# Minibinder design against a Gemmatimonadota STAS/SEC14 protein

The target is a STAS/SEC14 domain-containing protein from Gemmatimonadota.

Target sequence: MPLAETPPRVRFIEHAGARILLIDLSHLQNEADILEQIERVRELVARQPPASVRTLSNVTGARYSPPVMDALKKLTVHNKPYVTAAAVVGMAGVHKVLFRAVLLFSRRVMESFDDLEPAKEWLAKQS

Starting binder sequence: QFFFFFFDVEDEEAAKLMQKVFEAYNSSGGSSEEIYEALEELLKYFEEEVPDEELIELIKDLIKEFQ

Every structure and every change in binding described here is a prediction, not a measurement.

1. F6L+L42R makes predicted binding far weaker, so the starting design remains the parent sequence. In the binder, Phe6 has no consistent partner, and Leu42 in helix 3 only grazes target Leu98. The mutant cannot be placed reliably on the target. A charge in a greasy spot at 42 could disturb packing, but the old contacts are too sparse to explain the drop.

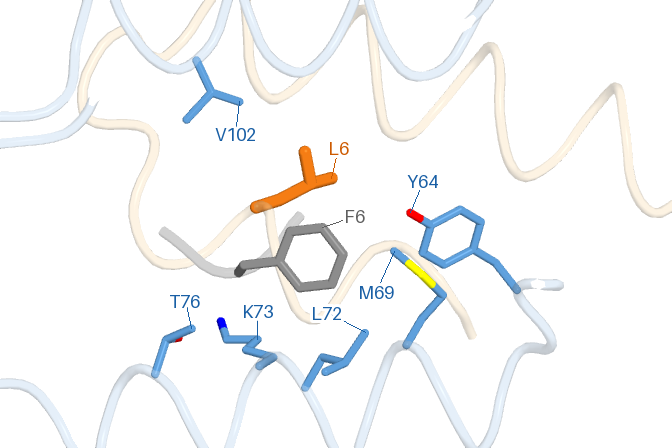
F6L overlaid on the parent complex near target Met69, Lys73 and Val102, with the old side chain gray, the new one orange and target residues blue. In every panel, a dashed line is a polar contact in that particular model; the text follows the consensus of the predictions, so the two can differ.

2. L42F+L55V leaves predicted affinity about unchanged and is not kept. The larger Phe42 reaches target Leu98 and Ala101, while Val55 in helix 4 retains the leucine's contacts with target Ala101 and Leu104. Binder Leu58 gains target Val97 as binder Phe66 loses target Val94, so the changes may simply balance.

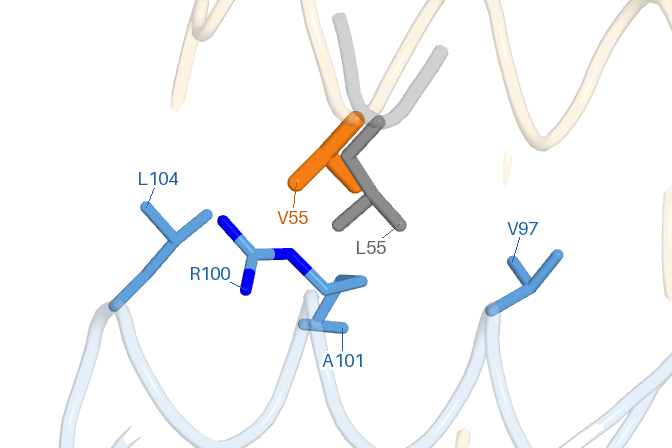
L55V beside target Val97, Arg100, Ala101 and Leu104.

3. L42I+F66I scores about level with the parent sequence, which stays. Neither isoleucine holds a steady contact, so helix 4 gives up the ring that lay against target Val94. Binder Phe5 and Leu58 pick up target Thr76 and Lys96, respectively, and binder Phe22 leaves target His95. The Phe66 contact looks dispensable.

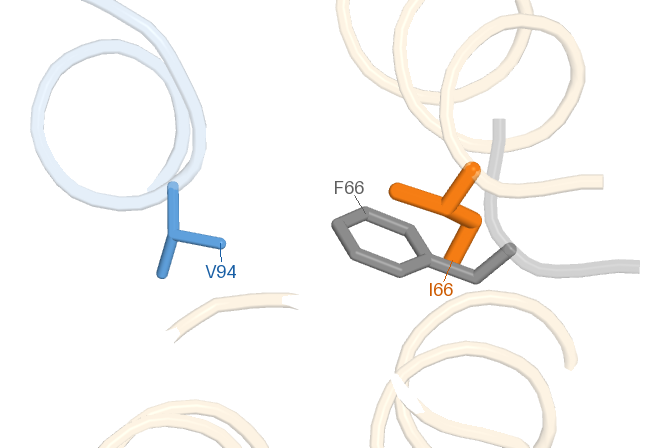
F66I with target Val94.

4. With F22I+D52M, predicted affinity falls sharply, and the mutant is dropped. Phe22 in binder helix 2 spans target Met69, His95 and Leu98, and Asp52, in the loop before helix 4, rests on target Leu104. No trustworthy complex emerges for the mutant. Isoleucine may be too short to cover the ring's patch, though either edit could be responsible.

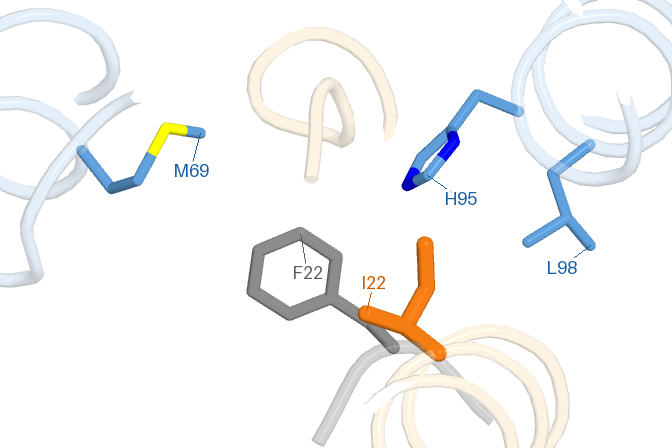
F22I with target Met69, His95 and Leu98.

5. V21E+L62T makes little difference to predicted binding and is set aside. Glu21 keeps the valine's contact with target Leu98 and adds Val94, presumably through its methylene groups. Of the leucine's target partners, Gly93, Val94 and Val97, Thr62 retains only the last. Binder Leu58 may compensate by gaining target Lys96 and Val97. The salt bridge from binder Glu10 to target Arg107 also disappears, at no evident net cost.

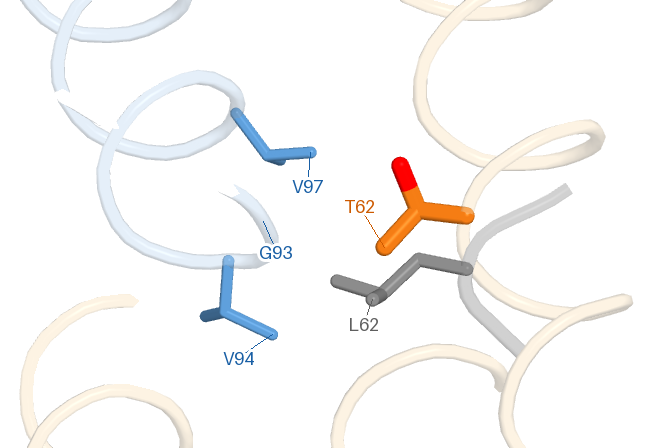
L62T beside target Gly93, Val94 and Val97.

6. For F7L+E54R, predicted affinity holds roughly steady, and the parent sequence stands. Position 7 in helix 1 trades target Arg108 for Lys73, and binder Phe5 gains target Thr76. Glu54 only brushes target Arg100, and Arg54 has no regular partner, so the charge reversal probably has little to break at this stage.

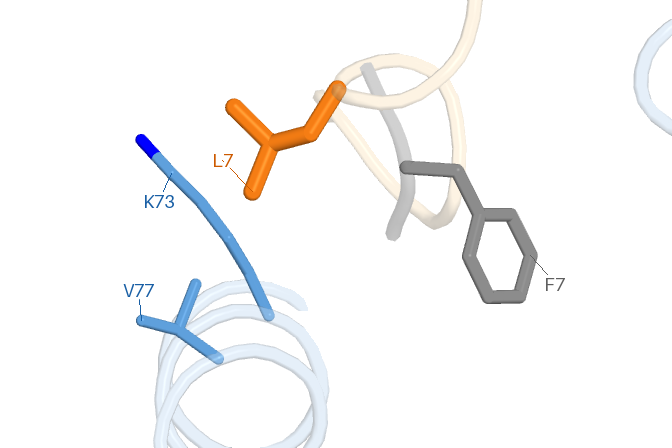
F7L near target Lys73 and Val77, with the parent binder superposed on the mutant.

7. E10Q+D52V scores far below the parent sequence and is discarded. The edits remove two loop carboxylates: Glu10, paired with target Arg107, and Asp52, next to target Leu104. The mutant's placement is too uncertain to give new contacts. Since mutant 5 tolerates losing the Arg107 bridge, suspicion leans toward position 52, also changed in mutant 4.

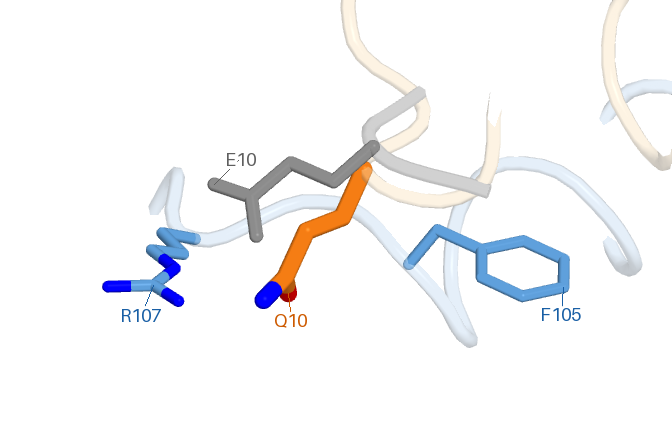
E10Q overlaid on the parent complex near target Phe105 and Arg107.

8. F3Y+M18A brings a large decrease in predicted affinity and is not retained. Binder Phe3 has no settled contact, whereas Met18 reaches from helix 2 to target Leu98, Ala101 and Val102. No dependable binding mode is found for the mutant. Alanine would leave a gap against this hydrophobic patch, making it the likelier cause.

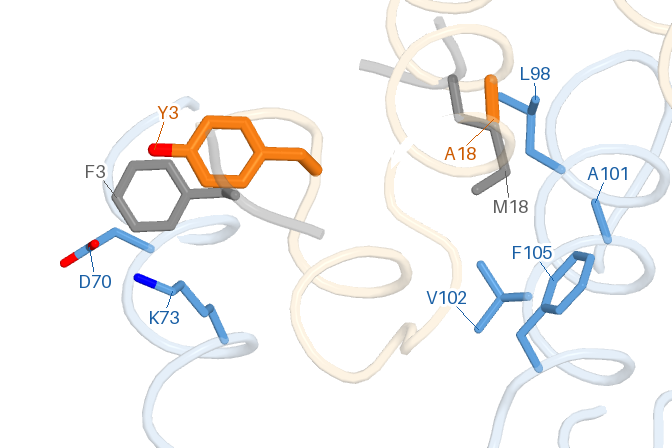
F3Y+M18A with target Asp70, Lys73, Leu98, Ala101, Val102 and Phe105.

9. With F6L+D52P, predicted binding is weaker, so the parent sequence continues. Leu6 makes a glancing contact with target Val102, and Pro52 meets target Leu104 as the aspartate does. Nearby binder Val50 loses target Phe105, suggesting that proline reshapes the loop. Mutant 1 shares F6L and fares much worse, which hints that Arg42 does harm there.

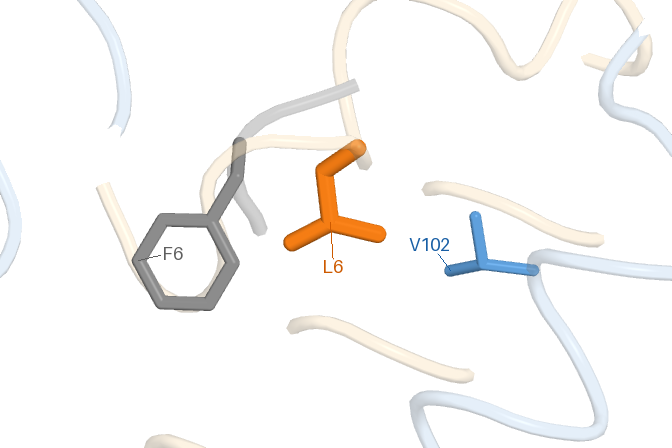
F6L near target Val102, with the parent binder superposed on the mutant.

10. E10V+F46Q lowers predicted affinity steeply and is rejected. Val10 cannot pair with target Arg107 and merely skims target Phe105. In helix 3, Phe46 lies against target Leu104 and Phe105, which Gln46 hardly reaches; a polar amide is probably a poor cover for them. Binder Phe22 also loses target His95, and a new salt bridge from binder Asp52 to target Arg100 does not make up the difference.

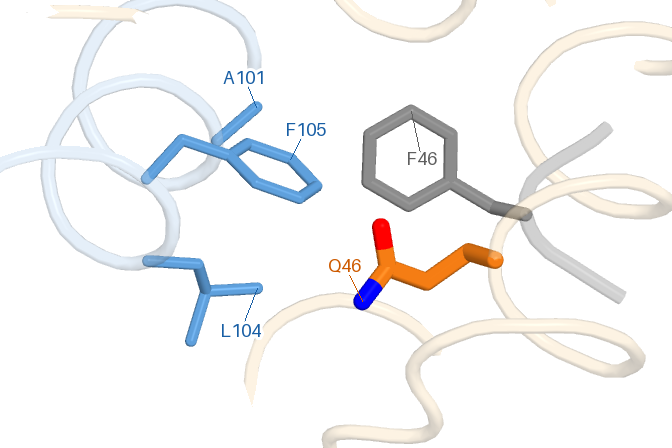
F46Q beside target Ala101, Leu104 and Phe105.

11. F2W+M18H gives much weaker predicted binding and is dropped. Binder Phe2 has no stable target contact to lose, and the mutant yields no credible complex. As with mutant 8, the plausible culprit is position 18, where a rigid, polar imidazole replaces a flexible, nonpolar chain facing target Leu98, Ala101 and Val102.

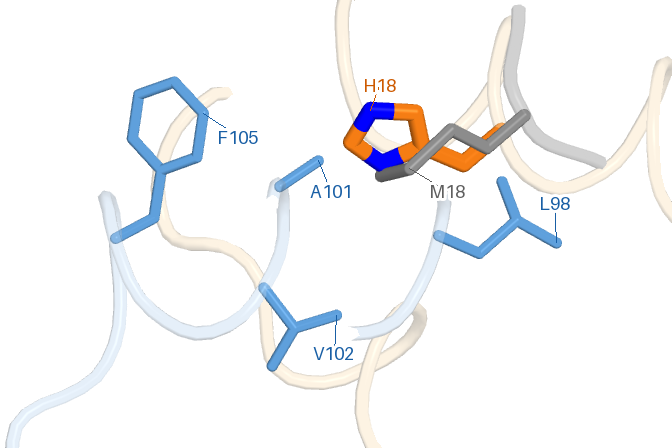
M18H with target Leu98, Ala101, Val102 and Phe105.

12. With D11R+N26H, predicted affinity rises, and this mutant becomes the parent sequence. Asn26 in helix 2 scarcely reaches target His95, but His26 hydrogen-bonds to it. Loop position 11 contacts target Phe105 both before and after, though arginine may suit an aromatic face better than a carboxylate does. The hydrogen bond is the clearest change, but the two edits' contributions cannot be separated.

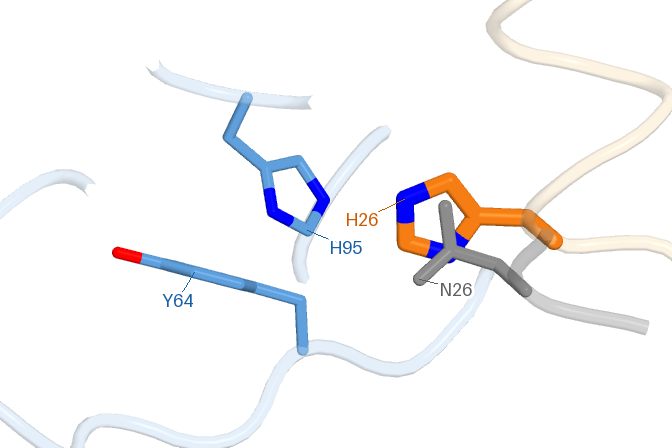
N26H beside target Tyr64 and His95.

13. F5D+L62A scores about the same as the new parent sequence and is not adopted. By now binder Phe5 nestles among target Thr76, Phe99, Val102, Arg108 and Met110, whereas Asp5 just grazes Val77. Ala62 gives up target Gly93 and Val94 and only brushes Val97. The binder repositions, bringing its Phe2 onto target Lys73 and Phe3 onto target Val102, while its Phe4, Phe6 and Phe7 lose contacts. Neighbouring rings seem able to stand in for one another.

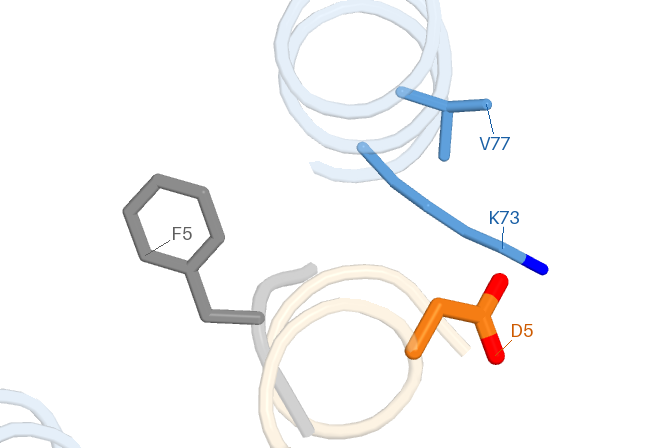
F5D near target Lys73 and Val77, with the parent binder superposed on the mutant.

14. F2N+I59T strengthens predicted binding, and both edits join the parent sequence. Asn2 abandons the ring's contact with target Phe99, while Thr59 in helix 4 settles against target Val97, which Ile59 only skims. The binder moves: its Phe3 takes over target Lys73 from Phe4, and Phe4 takes over target Leu98 and Val102 from Phe6. The gain may come from this reseating, and neither edit can be credited alone.

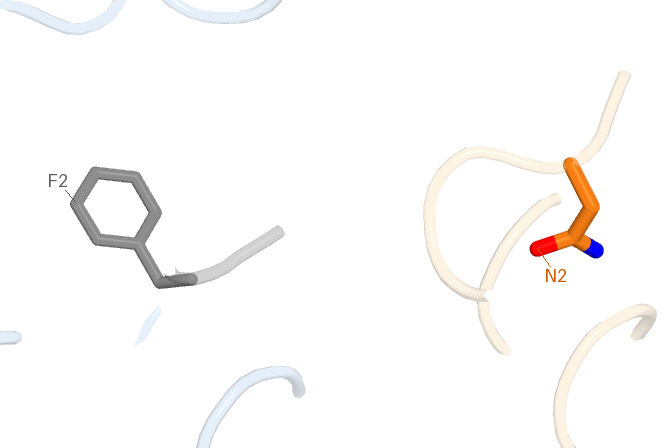
F2N with the parent binder superposed on the mutant and no target residue close enough to draw.

15. F4K+E10T decreases predicted affinity and is not kept. Lys4 lets go of target Leu98 and Val102, and Thr10 exchanges the bridge to target Arg107 for a faint touch on Phe105. Binder Phe3 loses target Met69 and Lys73, and binder Phe6 loses target Val77. Helix 1 appears to loosen, which a new contact between binder Leu55 and target Arg100 does not offset.

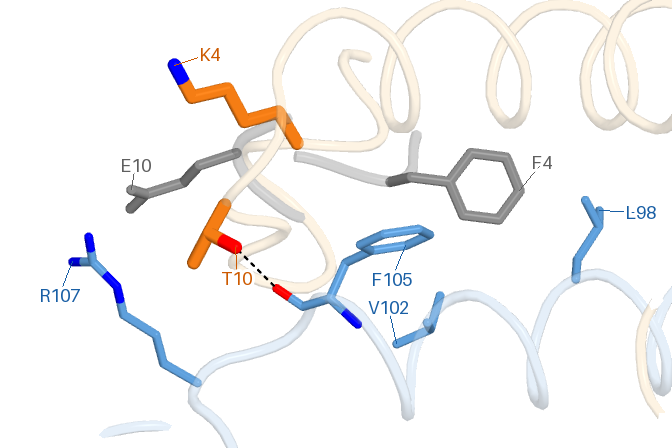
F4K+E10T with target Leu98, Val102, Phe105 and Arg107.

16. F3Y+F4K scores below the parent sequence, which is retained. Tyr3 leaves target Met69 and Lys73, and Lys4 trades target Leu98 and Val102 for a marginal approach to Lys73. Despite some new packing elsewhere, binder Phe6 loses target Val77 and its backbone hydrogen bond to target Arg108. Both mutants carrying F4K decline, suggesting that this site now prefers a hydrophobic side chain.

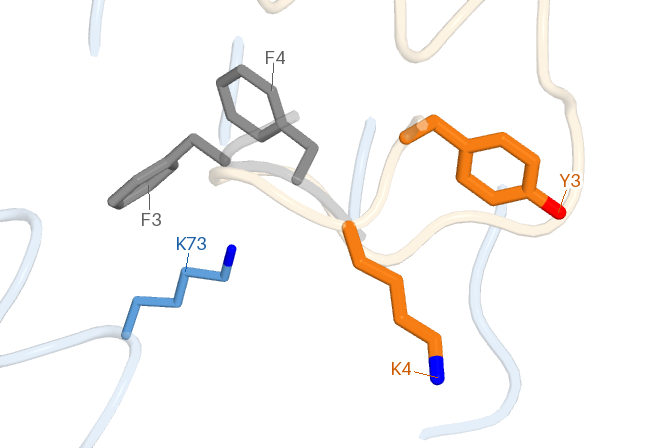
F3Y+F4K near target Lys73, with the parent binder superposed on the mutant.

17. For M18W+E54Y, predicted binding is far weaker, and the edits are discarded. In the parent sequence, Met18 covers target Leu98, Ala101 and Val102, and Glu54 now forms a salt bridge with target Arg100. The mutant has no well-defined place on the target. Tryptophan may be too bulky for the methionine's space, and tyrosine cannot supply the charge, so both may contribute.

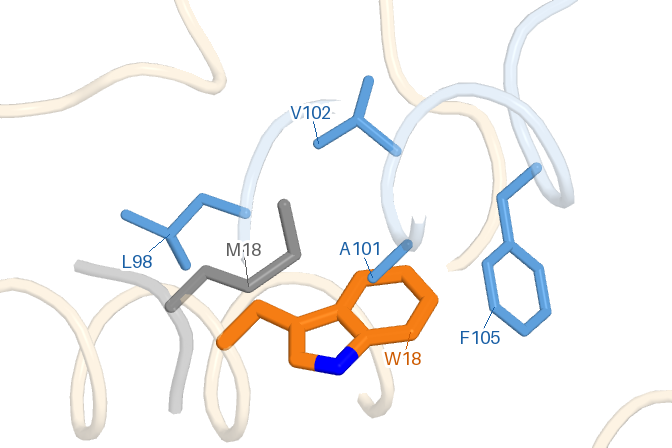
M18W with target Leu98, Ala101, Val102 and Phe105.

18. R11L+L62Y produces a large fall in predicted affinity and is set aside. Yet Leu11 still meets target Phe105, and Tyr62 still covers target Gly93, Val94 and Val97. Binder Phe66 loses target Val94, while binder Leu55 and Leu58 actually gain contacts, both reaching target Arg100. These changes do not explain so large a drop.

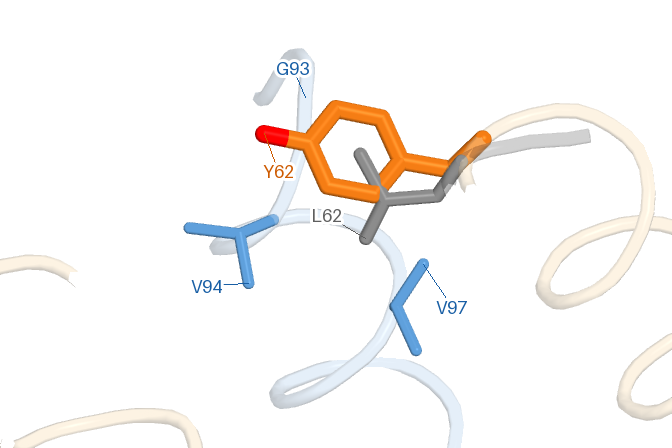
L62Y beside target Gly93, Val94 and Val97.

19. V9I+D52W scores far below the parent sequence and is not carried forward. Binder Val9 sits against target Val102 and Phe105, and Asp52 against target Leu104; the mutant's arrangement is too uncertain to compare. Isoleucine adds only a carbon, so tryptophan is the stronger suspect. Every mutant lacking Asp52 does worse, perhaps because aspartate stabilizes the turn into helix 4, although none changes it alone.

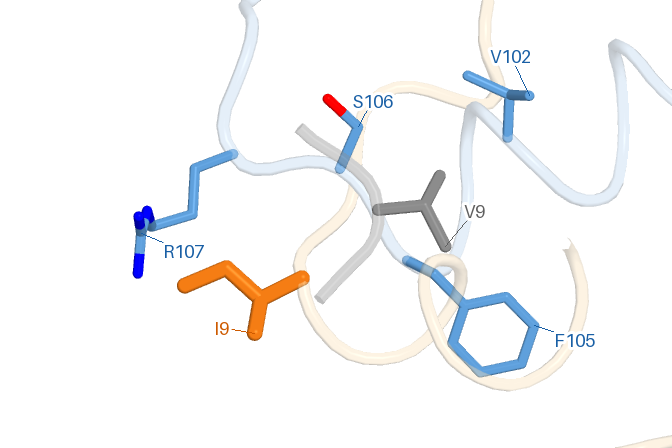
V9I overlaid on the parent complex near target Val102, Phe105, Ser106 and Arg107.

The best design overall is mutant 14, which carries F2N+D11R+N26H+I59T. Its predicted binding is far stronger than the starting design's, and its interface is modelled with confidence.

Final binder sequence: QNFFFFFDVEREEAAKLMQKVFEAYHSSGGSSEEIYEALEELLKYFEEEVPDEELIELTKDLIKEFQ

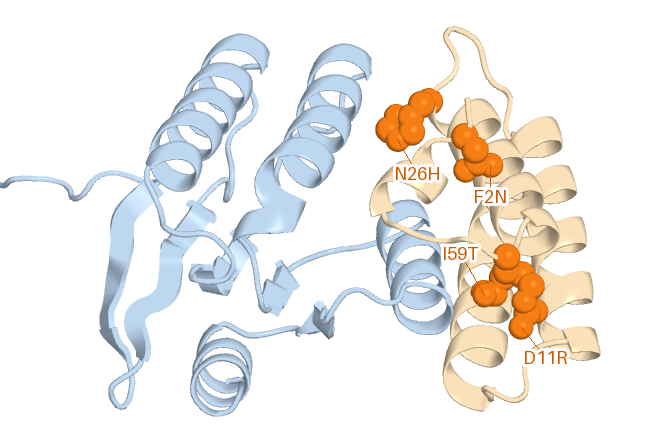
The final complex, with the target pale blue, the binder pale orange and the side chains that differ from the start as orange spheres.

The predictions favor a binder that covers the hydrophobic face of the target helix running from Val94 to Phe105. At the centre, binder Met18 supplies a flexible, nonpolar chain for target Leu98, Ala101 and Val102. Around it, the binder offers aromatic rings at Phe4, Phe22 and Phe46, and aliphatic chains at Val9, Val50, Leu55 and Leu58. Its Phe3, Phe6 and Phe7 extend the interface toward target Met69, Lys73, Thr76 and Val77.

At the rim, the favored design pairs binder Asp8 with target Lys80 and Arg108, Glu10 with target Arg107, and Glu54 with target Arg100. Binder His26 hydrogen-bonds to target His95, Arg11 lies on target Phe105, and Thr59 meets target Val97, though the support for each comes from a paired edit. Binder positions 5, 62 and 66 tolerate smaller side chains in the combinations tried, without predicted gain.

With the same caution about paired edits, the predictions argue against tiny, polar or bulky residues at binder position 18, a positive charge at 4 or 42, losing the rings at 22 or 46, replacing Asp52, and combining Leu11 with Tyr62. They favor keeping the hydrophobic centre intact and refining the residues around its edge.